Scientist: What is the tyrosine that sits on a short helix in the middle of this site?

Colleague: It belongs to the target, a DUF1801 domain-containing protein from a Verrucomicrobiota bacterium. Around it lie a hydrophobic patch, a loop bearing histidines and several acidic side chains. The structures and binding changes we discuss all come from computer modelling, not measurement.

Scientist: The target sequence is MNRDFESIFASLREILRRHSKNLTVTEDTPTRYTLNGGKHPTHKTPVDIAWIHIGKNYVSFHHMGVYGCERLRESLSPALKARMQGESCFNFKKPDEALFKELDQMTVHGFAAFRKAGHL

The starting design, a 70-residue minibinder, is MLREIPIAKSYKGIRLLQDGNRFFLEVNGEREEIRNALDIPFVLQRHVKDFEEFREIADDLIRAYRRAKQ

Here is the predicted structure of the unmutated complex.
């Protein structure tokens, strides 16, 4: 295990843990952390809304709110956008305290947007 | 008239459909209406459990959906 990956994972896990009140933690292992509790419009089973995992080449941070909230995506810094893969995934190979602070703010705003839209 | 929206890559059992202003995601014969981009990963999450597979499919579907909405 890359020591940087362990450090990145710990930092990202703390971001999600800080905002996990009233959500369900359905994975909490050394390499995965998953928050569940999202509302699906046609099914009663709660859905995963944010998660982190250690992959082969990077540590990935996922927030479902980024898929659906254009304002949230538009507010991301160029540096954080540069770490995006696809539409909602942020990949890190090295710790970056400034980007992690931005991810924390993004997570708060994303969950607020979910609550406003009825997904939490 | 129901039509299939082209996706960048073909995925078995997965189709994005449009009927006028309404959009639908069909996965293995199950069809659900898509009212915004977020509905795509919510629907897909029930059918695709592998993270890398889920991300690839969701990204392609969302891009196709957004292009069709423009």
């Amino acid at each position: 295990m890359n020591r940087d990956f362990e450090s990145i994972f710990a930092s990202l896990r703390e971001i999600l843990r800080r905002h996990s009140k009233n959500l369900t933690v359905t994975e909490d292992t050394p390499t995965r952390y998953t928050l569940n509790g999202g509302k699906h419009p046609t099914h009663k089973t709660p859905v995963d809304i944010a998660w982190i995992h250690i992959g082969k080449n990077y540590v990935s941070f996922h927030h479902m709110g980024v898929y659906g909230c254009e304002r949230l995506r538009e507010s991301l810094s160029p540096a954080l956008k540069a770490r995006m893969q696809g539409e909602s995934c942020f990949n890190f190979k090295k710790p970056d305290e400034a980007l992690f602070k931005e991810l924390d703010q993004m997570t708060v705003h994303g969950f607020a947007a979910f609550r406003k839209a009825g997904h939490l | 008239m129901l039509r299939e929206i082209p996706i960048a890559k073909s995925y078995k059992g997965i189709r994005l459909l449009q009927d006028g202003n309404r959009f639908f995601l069909e996965v293995n014969g199950e069809r659900e209406e898509i009212r915004n981009a977020l509905d795509i990963p919510f629907v897909l999450q029930r059918h695709v459990k592998d993270f890398e597979e889920f991300r690839e499919i969701a990204d392609d579907l969302i891009r196709a959906y957004r292009r069709a909405k423009q």

Its two helices meet the target, including that tyrosine, Tyr67. What happens when the binder takes Leu38Phe, Gln45Ala and Phe51Lys?

Colleague: This mutant is expected to help and becomes the current lead. On the first helix, Phe38 gives up the leucine's contact with target Met64 but spreads over Gly65, Gly68, Ala113 and Ala117, keeping Phe114 and His119. Ala45 loses a hydrogen bond to the backbone of target Asp48. On the second helix, Lys51 trades packing against target histidines for salt bridges with Glu27 and Asp48. The swaps come together, so none can take the credit alone.

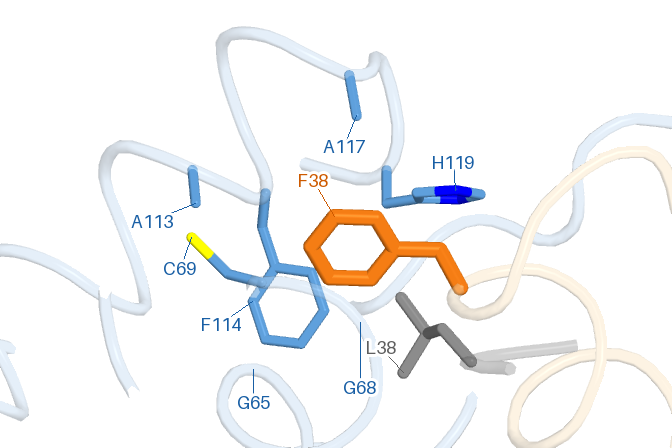
Leu38Phe near target Gly65, Gly68, Phe114 and His119, with the old side chain gray, the new one orange and target residues blue. Each close-up shows one of several predicted models, with close polar atoms joined by dashes; a bond that most other predictions lack is treated as absent in the text.

Scientist: What about Asp39Gln, Phe54Val and Asp59Leu?

Colleague: They are expected to hurt. The binder shifts, and Val54 cannot reach target Trp51 and Met64 as the phenylalanine does. Leu59 still packs but cannot keep the aspartate's hydrogen bonds to target Tyr67 and the Glu87 backbone. Gln39 rests on target His119, which apparently doesn't compensate.

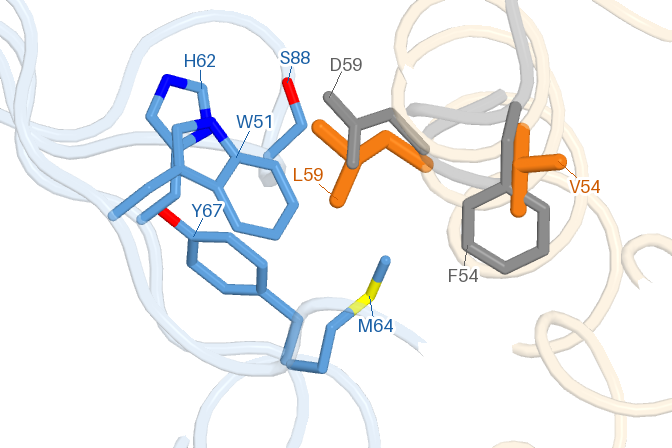
Asp59Leu and Phe54Val near target Trp51, Met64 and Tyr67, with the old binder laid onto the new pose.

Scientist: And Pro41Leu with Val43Ile?

Colleague: That pair is expected to help, so both join the current lead. Leu41 keeps the proline's contact with target Tyr67 but loses Met64, and Ile43 leaves target His40. Nearby, binder Asp39 and Phe42 pick up target His43. The contacts don't clearly explain the gain, though leucine generally suits a helix better than proline.

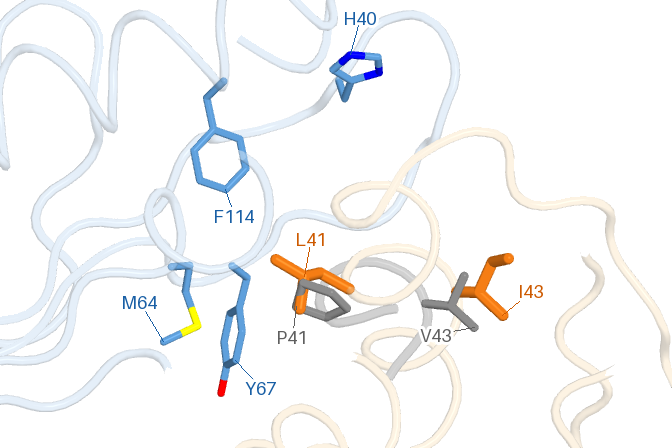
Pro41Leu and Val43Ile beside target His40, Met64 and Tyr67.

Scientist: Suppose that position grows, with Leu41Phe?

Colleague: Predicted binding is about the same, so leucine stays. The ring leaves target Tyr67 for Val47, Ile49, Met64 and Phe114. It seems to exchange one hydrophobic contact area for another, and touching more residues brings no advantage.

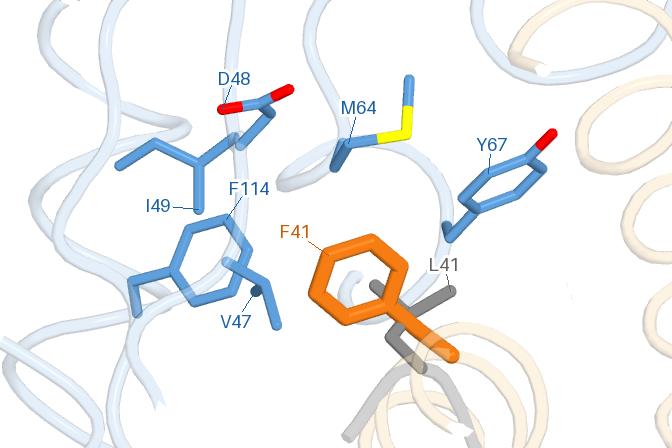
Leu41Phe among target Val47, Ile49, Met64, Tyr67 and Phe114.

Scientist: How do Phe38Glu and Ile62Leu fare?

Colleague: Expect them to hurt. Of the phenylalanine's broad patch on the target, Glu38 keeps only Gly68 and Phe114, and the binder moves. Leu62, on the second helix, retains target Tyr67 and adds Glu87. A charge on a largely nonpolar surface is the likelier problem, although the pair cannot prove it.

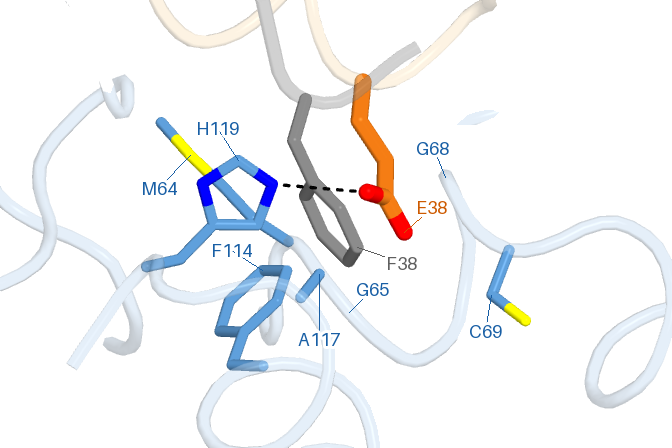
Phe38Glu against target Gly65, Gly68, Phe114 and His119.

Scientist: What does Arg46Thr do, toward the end of the first helix?

Colleague: It is expected to make little difference, and the current lead stands. Arginine packs on target Thr45, whereas threonine packs on His43 in the same loop. The long, positive side chain appears dispensable.

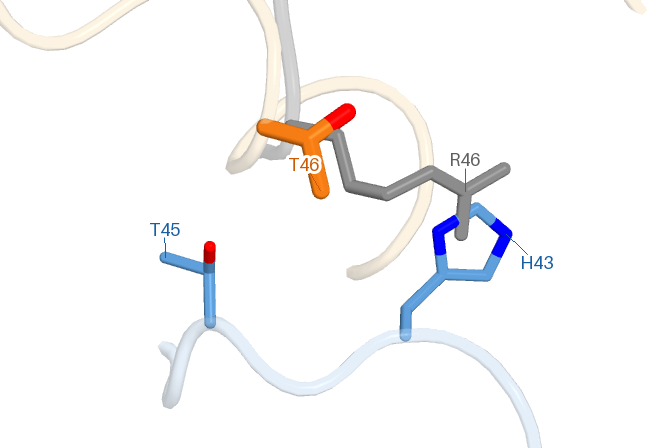
Arg46Thr beside target His43 and Thr45.

Scientist: Take Phe42Leu, Phe54Leu and Arg66Leu together.

Colleague: They are expected to hurt badly. Binder Phe42 lies against target His40, His43, Val47, Phe114 and His119, and leucine keeps only His119. On the second helix, Leu66 loses the arginine's salt bridge to target Glu87 and its hydrogen bonds to the backbone of Val66 and Tyr67. Binder position 54 contributes little contact either way, so the other swaps are the main suspects.

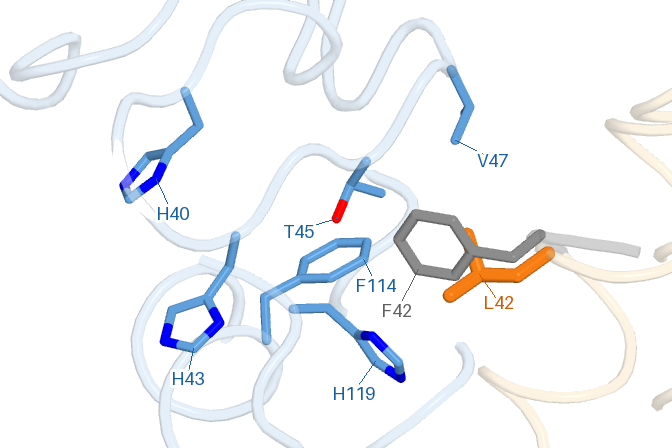
Phe42Leu near target His40, His43, Val47, Phe114 and His119.

Scientist: And Arg66Ile alone?

Colleague: This is expected to hurt. The same salt bridge and backbone bonds disappear, along with packing on target Glu70, and isoleucine only grazes Arg73. The arginine's reach and hydrogen-bond donors seem to outweigh any repulsion from that positive target neighbour.

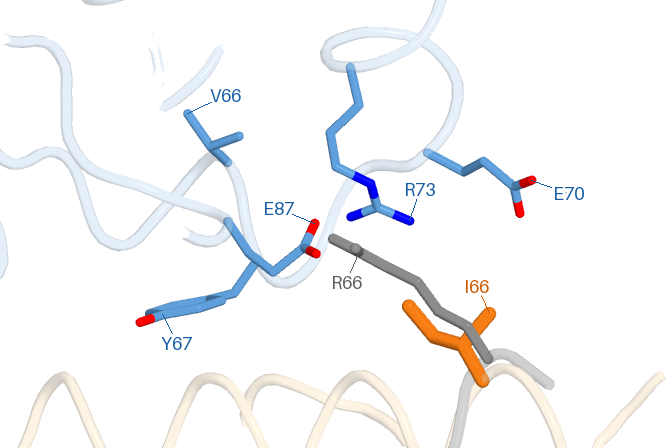
Arg66Ile near target Val66, Tyr67, Glu70, Arg73 and Glu87.

Scientist: What of Arg55Glu with Asp59Asn?

Colleague: The mutant is expected to hurt a great deal, which the contacts don't explain. Asn59 keeps the aspartate's bonds to the target. Where the arginine hardly touches, Glu55 packs on target Trp51 and Met64 and hydrogen-bonds to His62 and Ser88. Partly burying a carboxylate could be costly, but that is a guess.

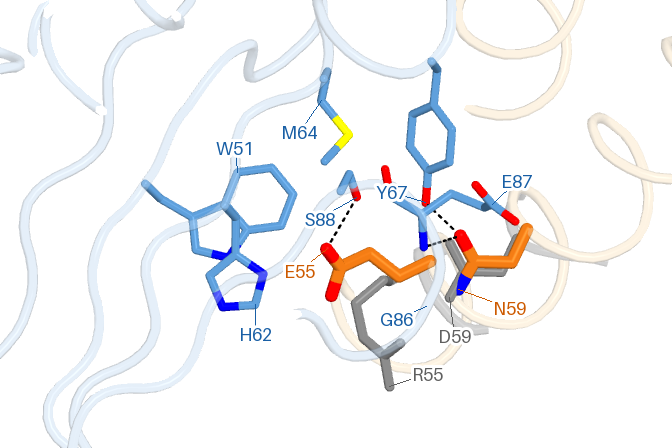
Arg55Glu and Asp59Asn near target Trp51, His62, Tyr67 and Ser88.

Scientist: How about reversing a charge with Arg46Glu?

Colleague: That is expected to help, and it enters the current lead. In place of the arginine's packing on target Thr45, glutamate hydrogen-bonds to His43 and the Lys44 backbone. Binder Glu32, on a strand, also bonds to target His43, but it does so in the threonine mutant too. The gain therefore probably comes from the glutamate's own hold on the loop.

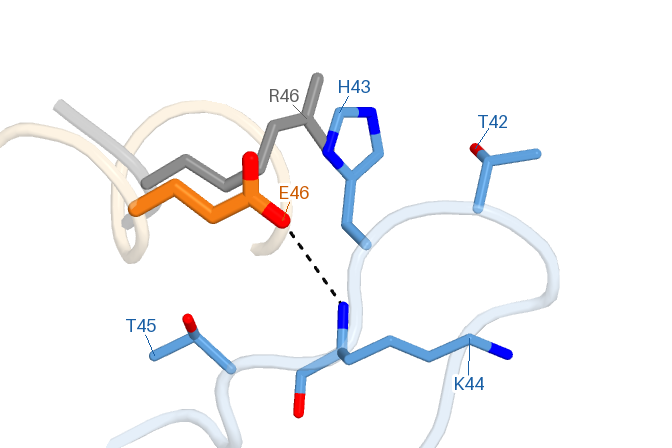
Arg46Glu beside target His43, Lys44 and Thr45.

Scientist: And the opposite reversal, Asp39Lys?

Colleague: It is expected to hurt. The aspartate now hydrogen-bonds to target His40, while lysine loses that bond and merely brushes His119. This target loop, with its histidines and lysines, seems more receptive to an acid.

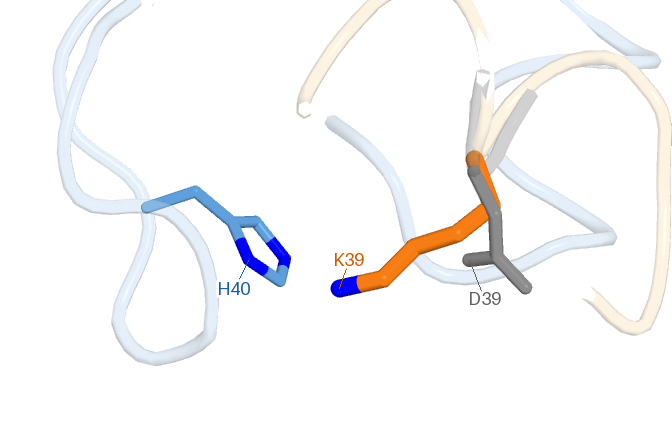
Asp39Lys beside target His40.

Scientist: What comes of Lys51Leu?

Colleague: Expect it to hurt severely. Leucine still packs on target Asp48 and Trp51, but loses Thr34 and the salt bridges to Glu27 and Asp48. Because this swap stands alone, it is good evidence that the site prefers a positive tip to hydrophobic packing alone.

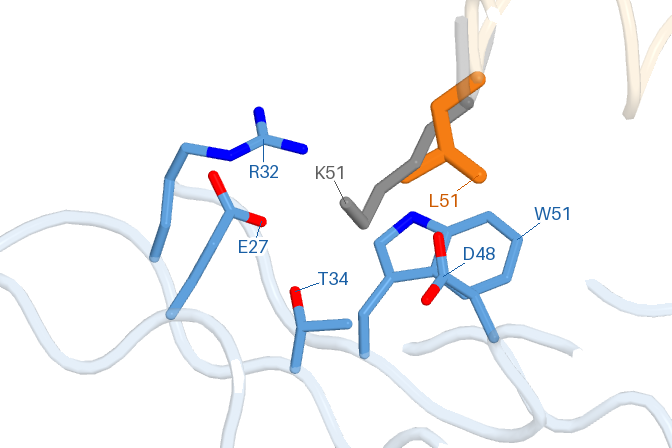
Lys51Leu near target Glu27, Thr34, Asp48 and Trp51.

Scientist: Consider Glu32Asp, Phe38Pro and Glu46Phe.

Colleague: Together they are expected to hurt heavily. The shorter Asp32 bonds to target Thr42 instead of His43. Pro38 loses target Gly65, Ala113 and Ala117. Phe46 packs on target His40 and His43 but cannot make the glutamate's hydrogen bonds. Both the loop and the hydrophobic patch are disturbed, so the blame can't be divided.

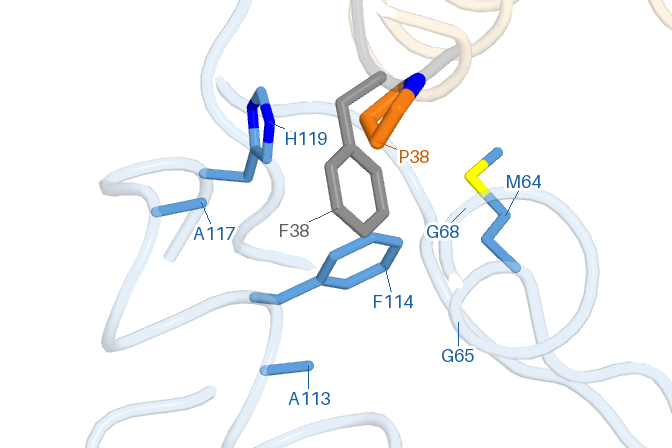
Phe38Pro near target Gly65, Gly68, Ala113, Phe114 and Ala117.

Scientist: What about Ala58Tyr with Arg66Asn?

Colleague: That is expected to hurt substantially. Asn66 is polar but apparently too short for the arginine's backbone bonds and its salt bridges, which now reach target Glu70 as well as Glu87. Tyr58 keeps the alanine's contact with target Tyr67 and adds Met64, yet binder Leu41 and Asp59 stop packing on Tyr67, perhaps through crowding.

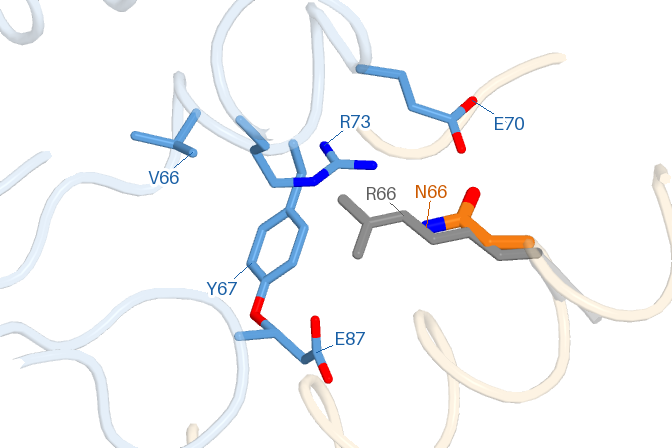
Arg66Asn near target Val66, Tyr67, Glu70 and Glu87.

Scientist: And Asp59Ser plus Arg63Lys?

Colleague: These are expected to hurt greatly. Ser59 still touches target Tyr67, but the hydrogen bonds to it and to the Glu87 backbone are gone. Lys63 keeps the positive charge yet loses the arginine's salt bridge with target Glu87. Similar chemistry seems insufficient without the same reach and shape.

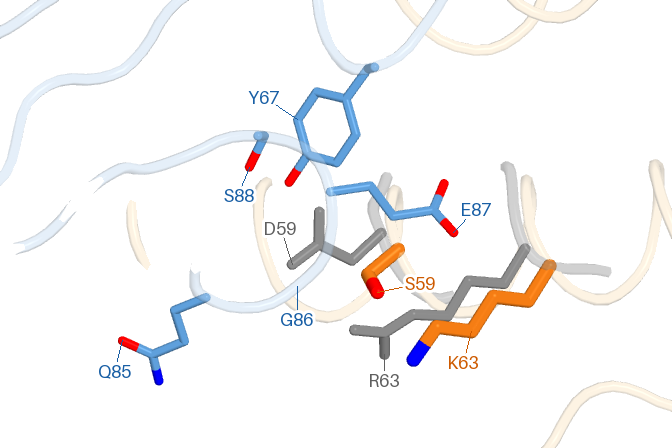
Asp59Ser and Arg63Lys near target Tyr67, Gly86 and Glu87.

Scientist: How does the mutant with Leu41Arg and Glu46Gln compare?

Colleague: It is expected to hurt considerably. Arg41 keeps target Tyr67, adds Met64 and bonds to Ser88, but brings a charge into hydrophobic surroundings. Gln46 packs on target His43 without the glutamate's hydrogen bonds. Binder Lys51 also loses its bridge to target Glu27, so the damage may spread beyond the swaps.

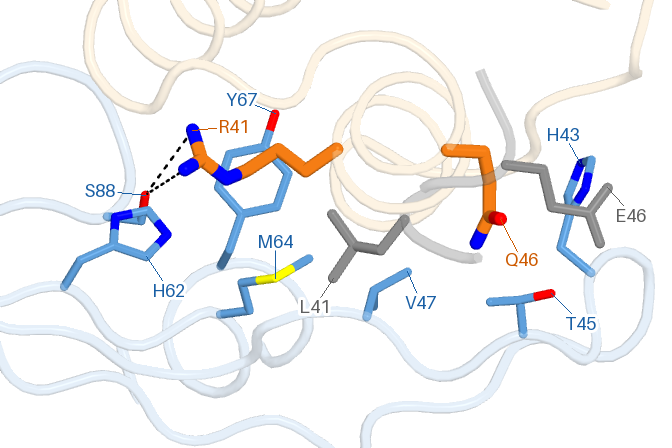
Leu41Arg and Glu46Gln near target His43, Met64, Tyr67 and Ser88.

Scientist: What happens with Lys51Tyr and Glu52Ile?

Colleague: They are expected to hurt sharply, and the binder's placement is too uncertain to describe new contacts. Binder Glu52 has no stable target partner to lose, whereas tyrosine cannot replace the salt bridges from Lys51 to target Glu27 and Asp48. That fits the leucine result, though the isoleucine may contribute.

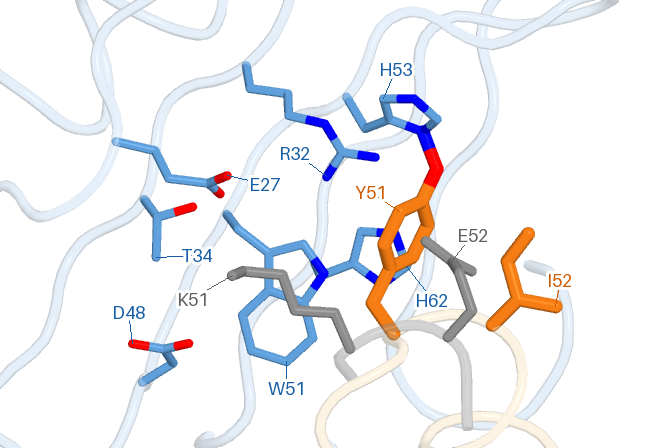
Lys51Tyr and Glu52Ile near target Glu27, Asp48 and Trp51.

Scientist: And Leu41Ala with Ala45Gln?

Colleague: Expect those to hurt markedly. Ala41 scarcely reaches target Tyr67, and binder Asp59 stops packing there too. Where alanine makes only glancing contact, Gln45 packs on target Val47 and Asp48 and regains its bond to the Asp48 backbone. That doesn't rescue the pair, possibly because position 41 needs hydrophobic bulk.

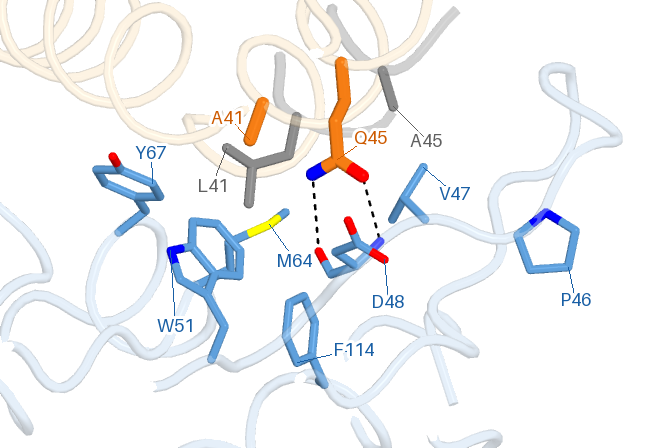
Leu41Ala and Ala45Gln near target Val47, Asp48, Met64 and Tyr67.

Scientist: Which design comes out best overall?

Colleague: The one carrying Leu38Phe, Pro41Leu, Val43Ile, Gln45Ala, Arg46Glu and Phe51Lys. It is predicted to bind far better than the start, with a confidently modelled interface.

Its sequence is MLREIPIAKSYKGIRLLQDGNRFFLEVNGEREEIRNAFDILFILAEHVKDKEEFREIADDLIRAYRRAKQ

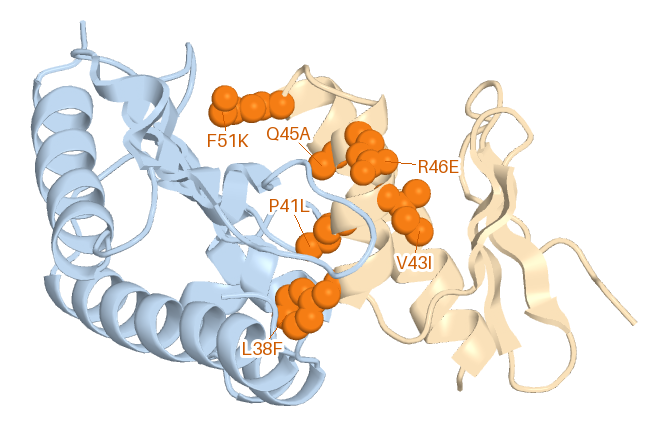
The whole final complex, with the target pale blue, the binder pale orange and side chains that differ from the start as orange spheres.

Scientist: So what does this target want from a binder?

Colleague: On the first helix, the predictions favor aromatic rings at 38 and 42 over the surface around target Phe114 and His119, and a sizeable hydrophobic residue, leucine or phenylalanine, at 41. That evidence comes mostly from combined swaps. They also favor acids at binder positions 39 and 46, facing target His40 and His43.

On the second helix, single swaps support Lys51 against target Glu27 and Asp48, and Arg66 reaching target Glu70, Glu87 and the backbone around Tyr67. Less directly, the predictions favor keeping binder Asp59 and Arg63 to hold target Tyr67 and Glu87.

They argue against replacing those charged anchors with hydrophobic or shorter side chains, putting a positive charge at binder position 39, and shrinking or charging the residues on the hydrophobic patch. Extra contacts alone are no reason to expect tighter binding.